# Substitutions in a minibinder against a Legionellales DUF2282 protein

Target, a DUF2282 domain-containing protein from Legionellales: MNKFTAVFAVLTLTVSASVSANPCMSIAQACMKEGYYKGGNTVGKGLIEDCVMPVVSKSKTLPNTAFSDSDLANCGAVLKNKMP

Starting minibinder, 77 residues: DKLKELKEKIEKAKNPREIMELIVKSGDPELVNVIMALIKTAPPGSDKSNNAFVVFLKLADSDEKYGKVAYEAIQQQ

Predicted starting complex, target first:
């Protein structure tokens, strides 16, 4: 039965690694899933100004998402540094 | 050959503006996939990864031809 214990441990690690890999990418992915991009279904709305920036500033929430305050803050810092 | 040179210039670029200029000059929306690969393979939190991510966002916001490729690329994550 030791083989089953090792399999469960691997599966648990895989899930954790997926969540912490890139919180900015997860935010952008959620925004684009909601149609926030040029050519998307959210007419007249931009990815950066109408979704990503509001989400990182906590003025907007997206369906089926849960971002920690630290993930939002880290992503906001990257954007502030690279998009003055 | 031109594509290989362009990929090398994108990888050596120091800021998002340099990368944007190279991609827009090319006019090839498939370069969004090169940007996605850079985000995924560069060290997490590095300037290279963060520059590529910002370029990805700006391309997705710029023109429908880039936005559609960006959507397809990010949904594969």
């Amino acid at each position: 039965m030791n083989k089953f214990t090792a399999v469960f441990a691997v599966l648990t690690l895989t899930v954790s690694a997926s969540v912490s890999a890139n919180p900015c990418m997860s935010i952008a992915q959620a925004c684009m899933k909601e149609g926030y991009y040029k050519g998307g279904n959210t007419v007249g709305k931009g990815l950066i100004e109408d979704c990503v920036m509001p989400v990182v500033s906590k003025s907007k929430t997206l369906p089926n998402t849960a971002f920690s305050d630290s993930d939002l803050a880290n992503c906001g810092a990257v954007l502030k540094n690279k998009m003055p | 050959d031109k594509l290989k040179e362009l990929k090398e210039k994108i990888e050596k670029a120091k800021n998002p503006r340099e990368i944007m200029e190279l991609i827009v000059k090319s006019g090839d929306p498939e370069l969004v996939n090169v940007i996605m690969a850079l985000i995924k393979t560069a060290p997490p939190g590095s300037d290279k990864s963060n520059n590529a991510f910002v370029v990805f966002l700006k391309l997705a916001d710029s023109d429908e031809k880039y936005g559609k490729v960006a959507y397809e690329a990010i949904q594969q994550q």

The site comprised a target helix bearing Met25, Ala28, Gln29 and Met32, a loop containing Tyr37 to Gly39, the hydrophobic pair Leu47 and Ile48, and a C-terminal stretch including Val78, Lys82 and Met83. The starting binder met this surface with helices 3, 4 and 5. All structures and effects on binding were computed, and none has been checked by experiment. Each candidate was made from, and compared with, the best design at that point, termed the parent.

## The Lys38 loop and the face of binder helix 4

Glu64Leu left predicted binding essentially unchanged. Glu64, in binder helix 5, lay against target Lys38 and Gly39, whereas leucine only grazed them. Neither the negative charge nor the closer contact appeared important, and the starting design remained the parent.

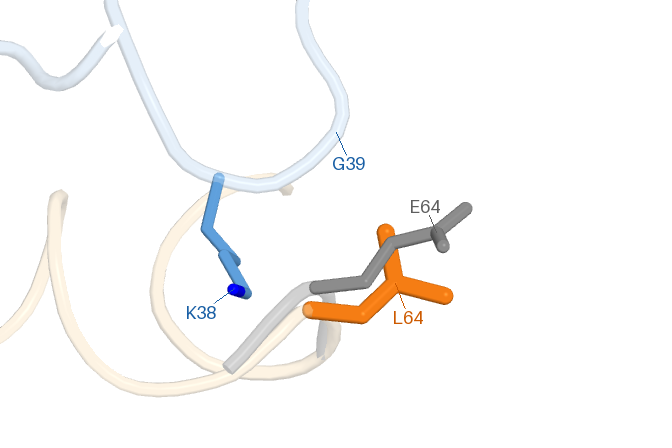
Glu64Leu beside target Lys38 and Gly39, with the old side chain in gray, the new one in orange and target residues in blue. Each close-up shows one of several predicted models, with close polar atoms joined by dashes; the text counts only contacts that most of the models share.

With Phe53Met, predicted binding was stronger. The phenylalanine in helix 4 had contacted target Cys24, Met25 and Ala28, while methionine settled against Asn22 and Cys24. Binder Ser49 also gained hydrogen bonds to target Asn22, and binder Pro44 reached target Ala21. A flexible side chain may have let this end of the binder seat more closely than the rigid ring allowed. This candidate became the parent.

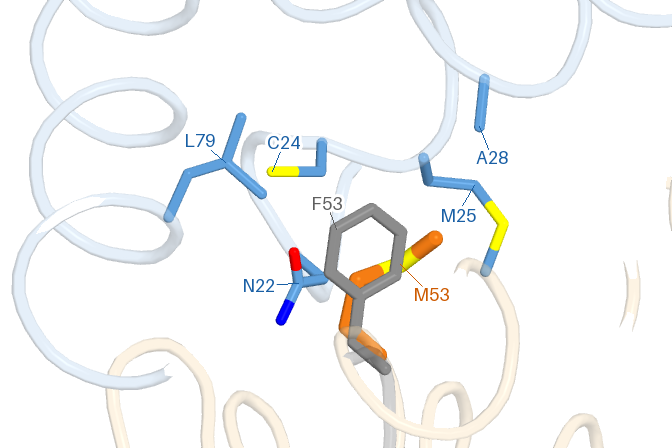
Phe53Met with target Asn22, Cys24, Met25, Ala28 and Leu79.

Leu22Ile + Val32Leu + Gly45Asn + Lys58Met gave a better predicted binder. In the binder's loop, Gly45 had only brushed target Ala21, but Asn45 rested on Pro23 and Asn74. Binder position 58 moved its contact from target Met83 to Pro84, a nonpolar ring suited to methionine. Binder Pro44 shifted from target Ala21 to Ser20, and binder Phe56 and Ala60 left target Met32. Binder positions 22 and 32 had no persistent target contact before or after. The new packing at the edges of the site plausibly helped, although no substitution was isolated. All four were carried into the new parent.

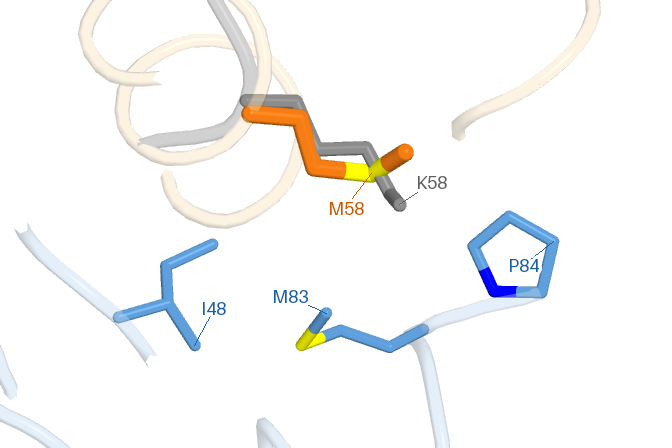
Lys58Met with target Ile48, Met83 and Pro84.

Ile39Met + Ala60Tyr + Ser62Trp + Ile74Ala sent computed binding sharply down. Binder Ile74 had spanned target Met25, Ala28, Gln29 and Met32, and alanine kept none of these contacts. Met39 loosened the binder's hold on target Asn22 and Met25, and binder Met36 also lost Met25. The new Tyr60 reached target Met32, Tyr37 and Leu47, while Trp62 found no lasting partner. Losses along the target's Met25 helix may have outweighed the added aromatic packing, and the parent was retained.

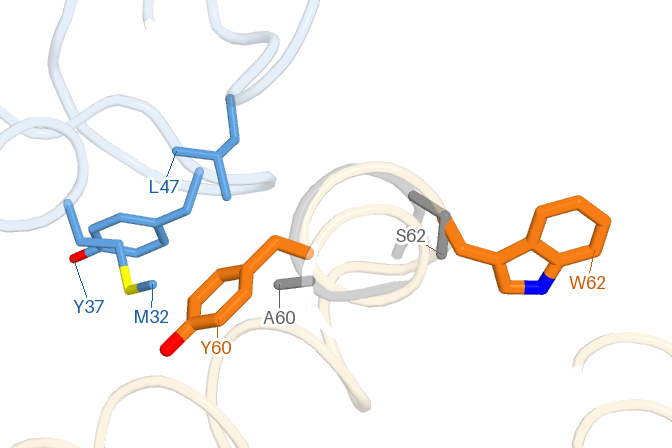
Ala60Tyr and Ser62Trp near target Met32, Tyr37 and Leu47, with the old binder laid onto the new pose.

Leu57Ala produced a poorer predicted binder. Leucine in helix 4 had contacted both Leu47 and Ile48 of the target, whereas alanine reached only Ile48. Binder Met53 also lost a contact with target Met25 that it made in this parent. A methyl group was probably too small to cover this hydrophobic patch.

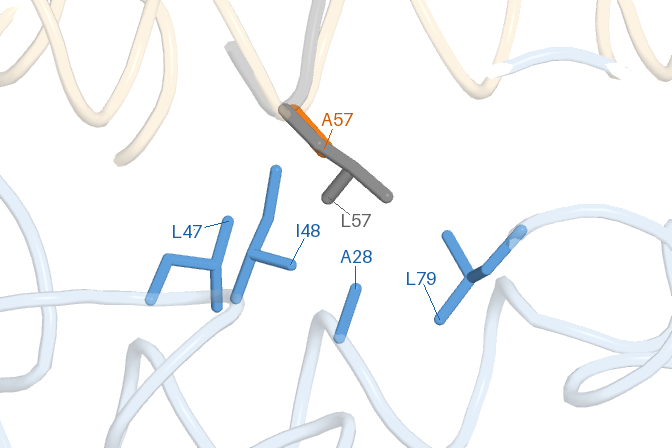
Leu57Ala with target Ala28, Leu47, Ile48 and Leu79.

Leu57Met made little difference to computed binding. Methionine preserved the contacts with target Leu47 and Ile48 and extended to Cys24, Ala28 and Val52. Together with the alanine result, this suggested that the position needed nonpolar bulk, but that leucine already supplied enough. Touching more residues brought no evident benefit, and Leu57 stayed.

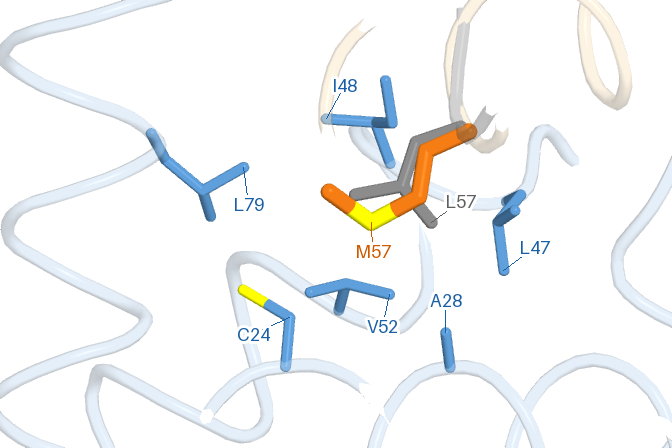
Leu57Met among target Cys24, Ala28, Leu47, Ile48, Val52 and Leu79.

## Binder helix 5 and the margins of the site

Gln75Met was expected neither to help nor to hurt. Binder Gln75 had formed a hydrogen bond to the backbone of target Gln29 and leaned on Lys33. Methionine gave up that bond but lay across target Gln29, Met32 and Lys33, apparently an even exchange of polar for nonpolar contact. It was not adopted.

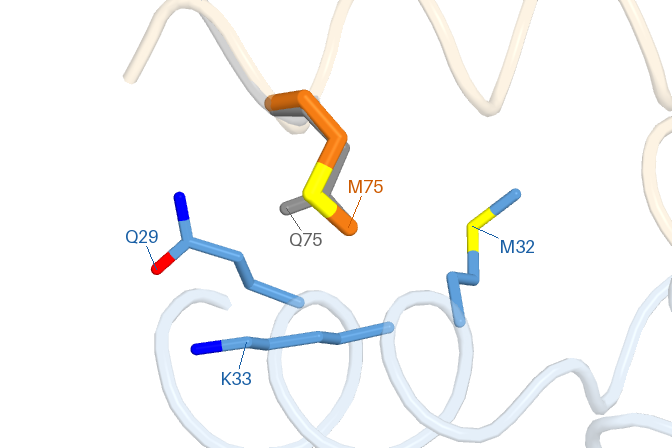
Gln75Met with target Gln29, Met32 and Lys33.

For Ser62Asp + Lys68Glu + Ile74Val + Gln75Glu, predicted binding was much weaker. Valine, one carbon smaller than isoleucine, kept target Gln29 and Met32 but no longer reached Met25 or Ala28. Binder Glu75 lost the hydrogen bond to target Gln29 and scarcely met Lys33. Binder positions 62 and 68 stayed at the fringe of target Lys38, so none of the new carboxylates formed a salt bridge with these lysines. Reduced contact at binder positions 74 and 75 was a plausible cause, though it could not be separated from the change in charge.

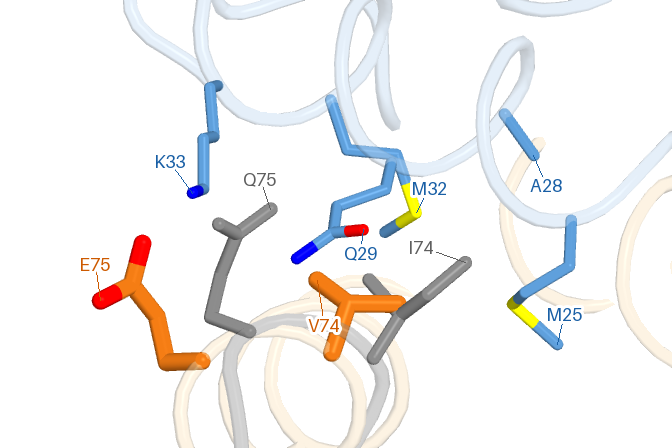
Ile74Val and Gln75Glu with target Met25, Ala28, Gln29, Met32 and Lys33.

After Glu64Pro, computed binding stayed about level. Proline sat against target Lys38 and Gly39 as glutamate had. Like leucine earlier, it suggested that this position did not depend on an acidic side chain, and the parent was unchanged.

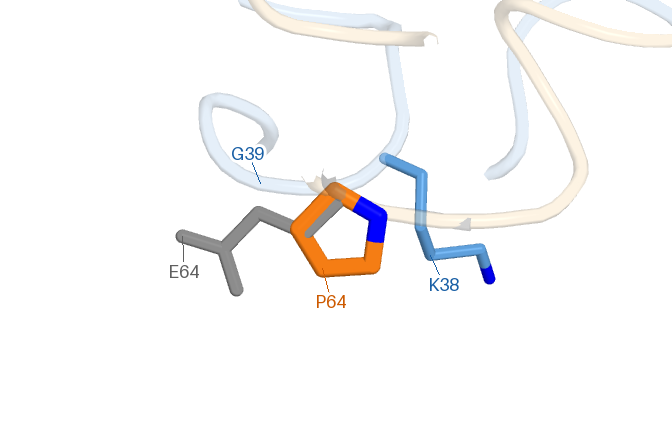
Glu64Pro beside target Lys38 and Gly39.

Pro16Ala yielded a comparable predicted binder and was not carried forward. Either residue in helix 2 made only glancing contact with target Lys82. Binder Asn51 lost its hydrogen bond and packing with that lysine at no apparent cost, which suggested that this interaction contributed little.

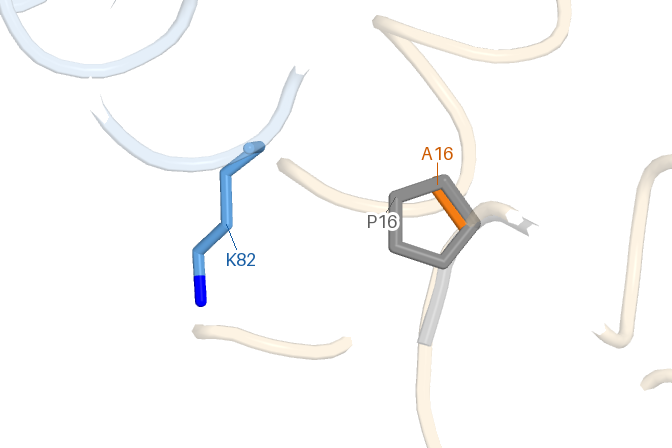
Pro16Ala with target Lys82.

Met36Ile + Lys40Leu + Ser49Thr + Ile74Gln was expected to hurt binding severely. Binder position 36 lost target Met25, and the polar Gln74 retained target Gln29 and Met32 but not Met25 or Ala28. Thr49 lacked the serine's hydrogen bond to target Asn22, while Leu40, like the lysine it replaced, hardly engaged the target. Binder Phe56 gained contact with target Met25 and Met32, evidently without compensating. The losses again pointed to the Met25 helix, although the individual contributions were unresolved.

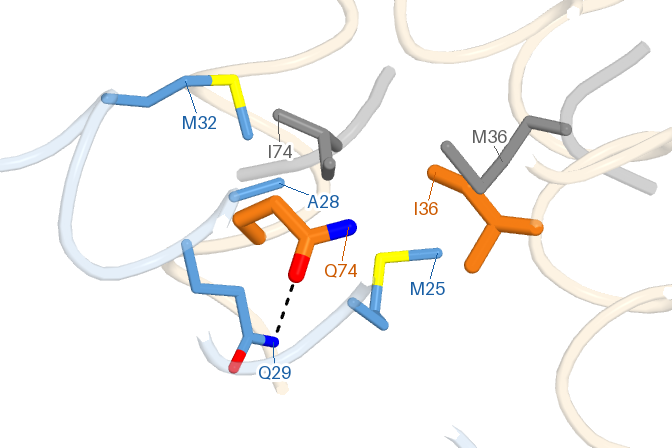
Ile74Gln and Met36Ile with target Met25, Ala28, Gln29 and Met32.

Tyr71Thr had no appreciable effect on predicted binding. The binder's tyrosine had touched target Met32 and Tyr37, and the smaller threonine kept only Tyr37. The aromatic ring therefore seemed dispensable, but removing it offered no advantage, and Tyr71 remained.

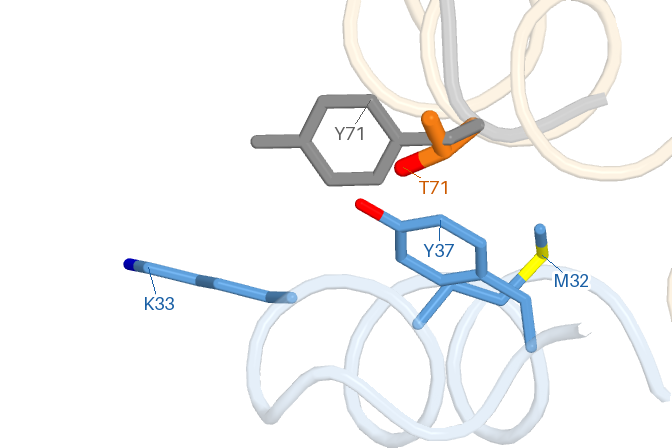
Tyr71Thr with target Met32, Lys33 and Tyr37.

Ala70Lys gave a far poorer predicted binder. Both residues only skimmed target Met32, so their direct contacts did not explain the result. Elsewhere, binder Ile74, Ile39 and Met58 lost target Met25, Asn22 and Pro84, respectively, while helix 4 gained contacts with target Met32 and Ile48. A long, charged side chain at this position may have disturbed how the binder's helices sat on the target.

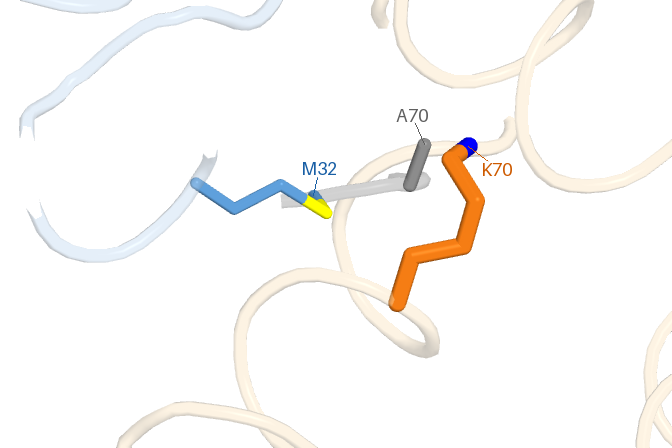
Ala70Lys with target Met32.

## Binder helix 4 and the preceding loop

With Asn50Ile + Leu57Phe + Ser62Ala + Ala70Ser, computed binding went down steeply. Ile50 contacted target Val78 and Lys82 but could not reproduce the asparagine's hydrogen bond to Asn22. Phe57 kept target Leu47 and Ile48 and added Cys24, Ala28 and Leu79, while binder positions 62 and 70 remained marginal. Although helix 4 gained further packing, binder Met36 and Ile39 lost target Met25 and Asn22, respectively. The missing hydrogen bond, the bulky ring or the change at Ala70 could each have contributed.

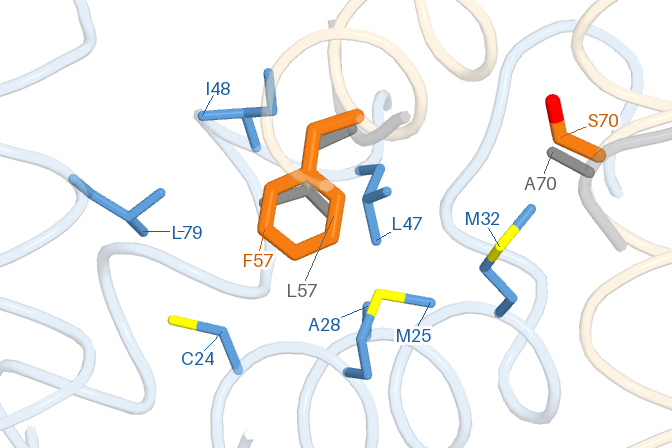
Leu57Phe and Ala70Ser with target Cys24, Met25, Ala28, Met32, Leu47, Ile48 and Leu79.

Asp61Tyr made predicted binding weaker. Binder Asp61 had formed hydrogen bonds to the backbone of target Leu47 and Ile48 at the start of a helix, where free amide groups typically suit a carboxylate. Tyrosine instead lay along target Tyr37, Lys38, Lys45 and Gly46 and bonded to the Lys45 backbone. This broader contact apparently could not replace the aspartate's specific interaction.

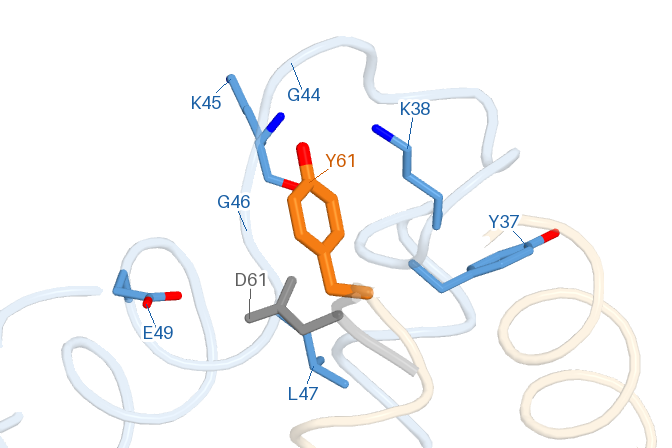
Asp61Tyr with target Tyr37, Lys38, Lys45, Gly46 and Leu47.

Pro44His left computed binding much as it was. The proline in the binder's loop had rested on target Ser20, whereas histidine formed a hydrogen bond to that residue's backbone and contacted Pro23. A bond at the edge of a site competes with water, which may explain the lack of gain. The parent kept Pro44.

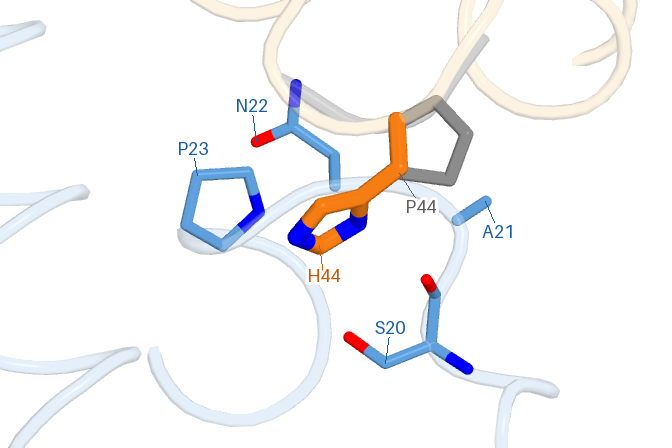
Pro44His with target Ser20, Ala21, Asn22 and Pro23.

Pro16Asp + Pro44Lys + Asn50Tyr + Gln75Leu resulted in a much poorer predicted binder. Tyr50 touched target Asn22 and Val78 but lacked the hydrogen bond to Asn22, and Leu75 kept target Lys33 without bonding to Gln29. Lys44 met target Ala21 instead of Ser20, Asp16 had no stable target contact, and binder Asn45 lost target Pro23. Binder positions 16, 44 and 75 had each tolerated a single substitution, making Asn50Tyr a reasonable suspect, but those earlier candidates carried different side chains and could not settle the cause.

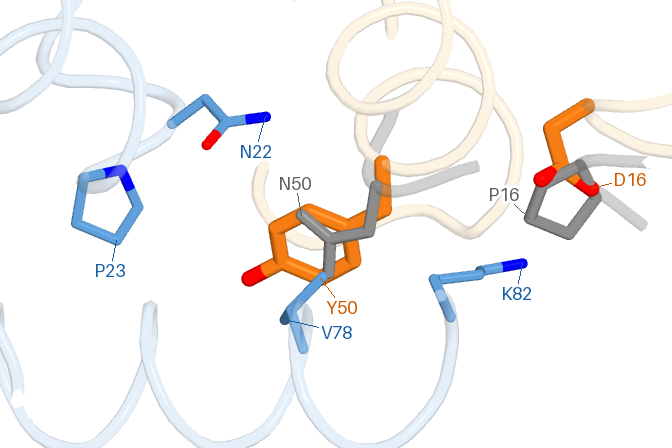
Asn50Tyr and Pro16Asp with target Asn22, Pro23, Val78 and Lys82.

## The interface as a whole

The best design carried Leu22Ile + Val32Leu + Gly45Asn + Phe53Met + Lys58Met. Its predicted binding was far stronger than that of the starting design, and its interface was modelled with confidence.

Final minibinder: DKLKELKEKIEKAKNPREIMEIIVKSGDPELLNVIMALIKTAPPNSDKSNNAMVVFLMLADSDEKYGKVAYEAIQQQ

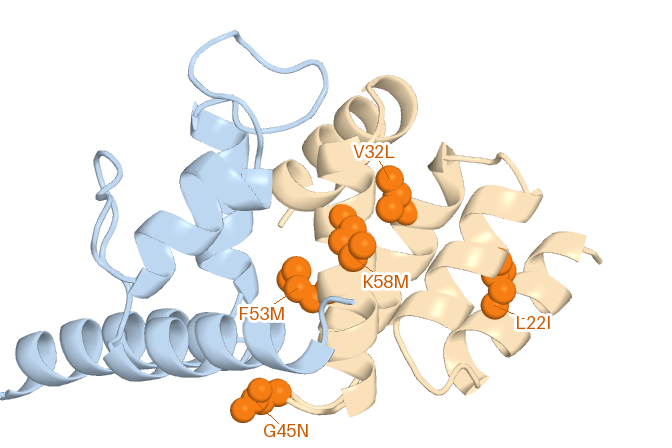
The final complex, with the target in pale blue, the binder in pale orange and side chains that differ from the start as orange spheres.

The predictions favored nonpolar coverage of two target surfaces. Along the Met25 helix, this came from binder Met36, Ile39, Met53 and Ile74, with flexible methionine preferred to phenylalanine at position 53. Every candidate that lost the contact between binder Ile74 and target Met25 fared much worse, although Ile74 was never replaced alone. Against target Leu47 and Ile48, binder position 57 was served about equally by leucine or methionine, and less well by alanine.

Around this core, the favored design used short polar side chains: Asp61 for the backbone of target Leu47 and Ile48 and, on less direct evidence, Ser49 and Asn50 for target Asn22. Binder Asn45 and Met58 were supported only as part of a group, while positions 16, 44, 64, 71 and 75 tolerated the single substitutions tried. The predictions argued against lysine in place of binder Ala70, against shrinking the hydrophobic residues at the center, and against trading the hydrogen bonds of Asp61, and probably Asn50, for bulkier side chains.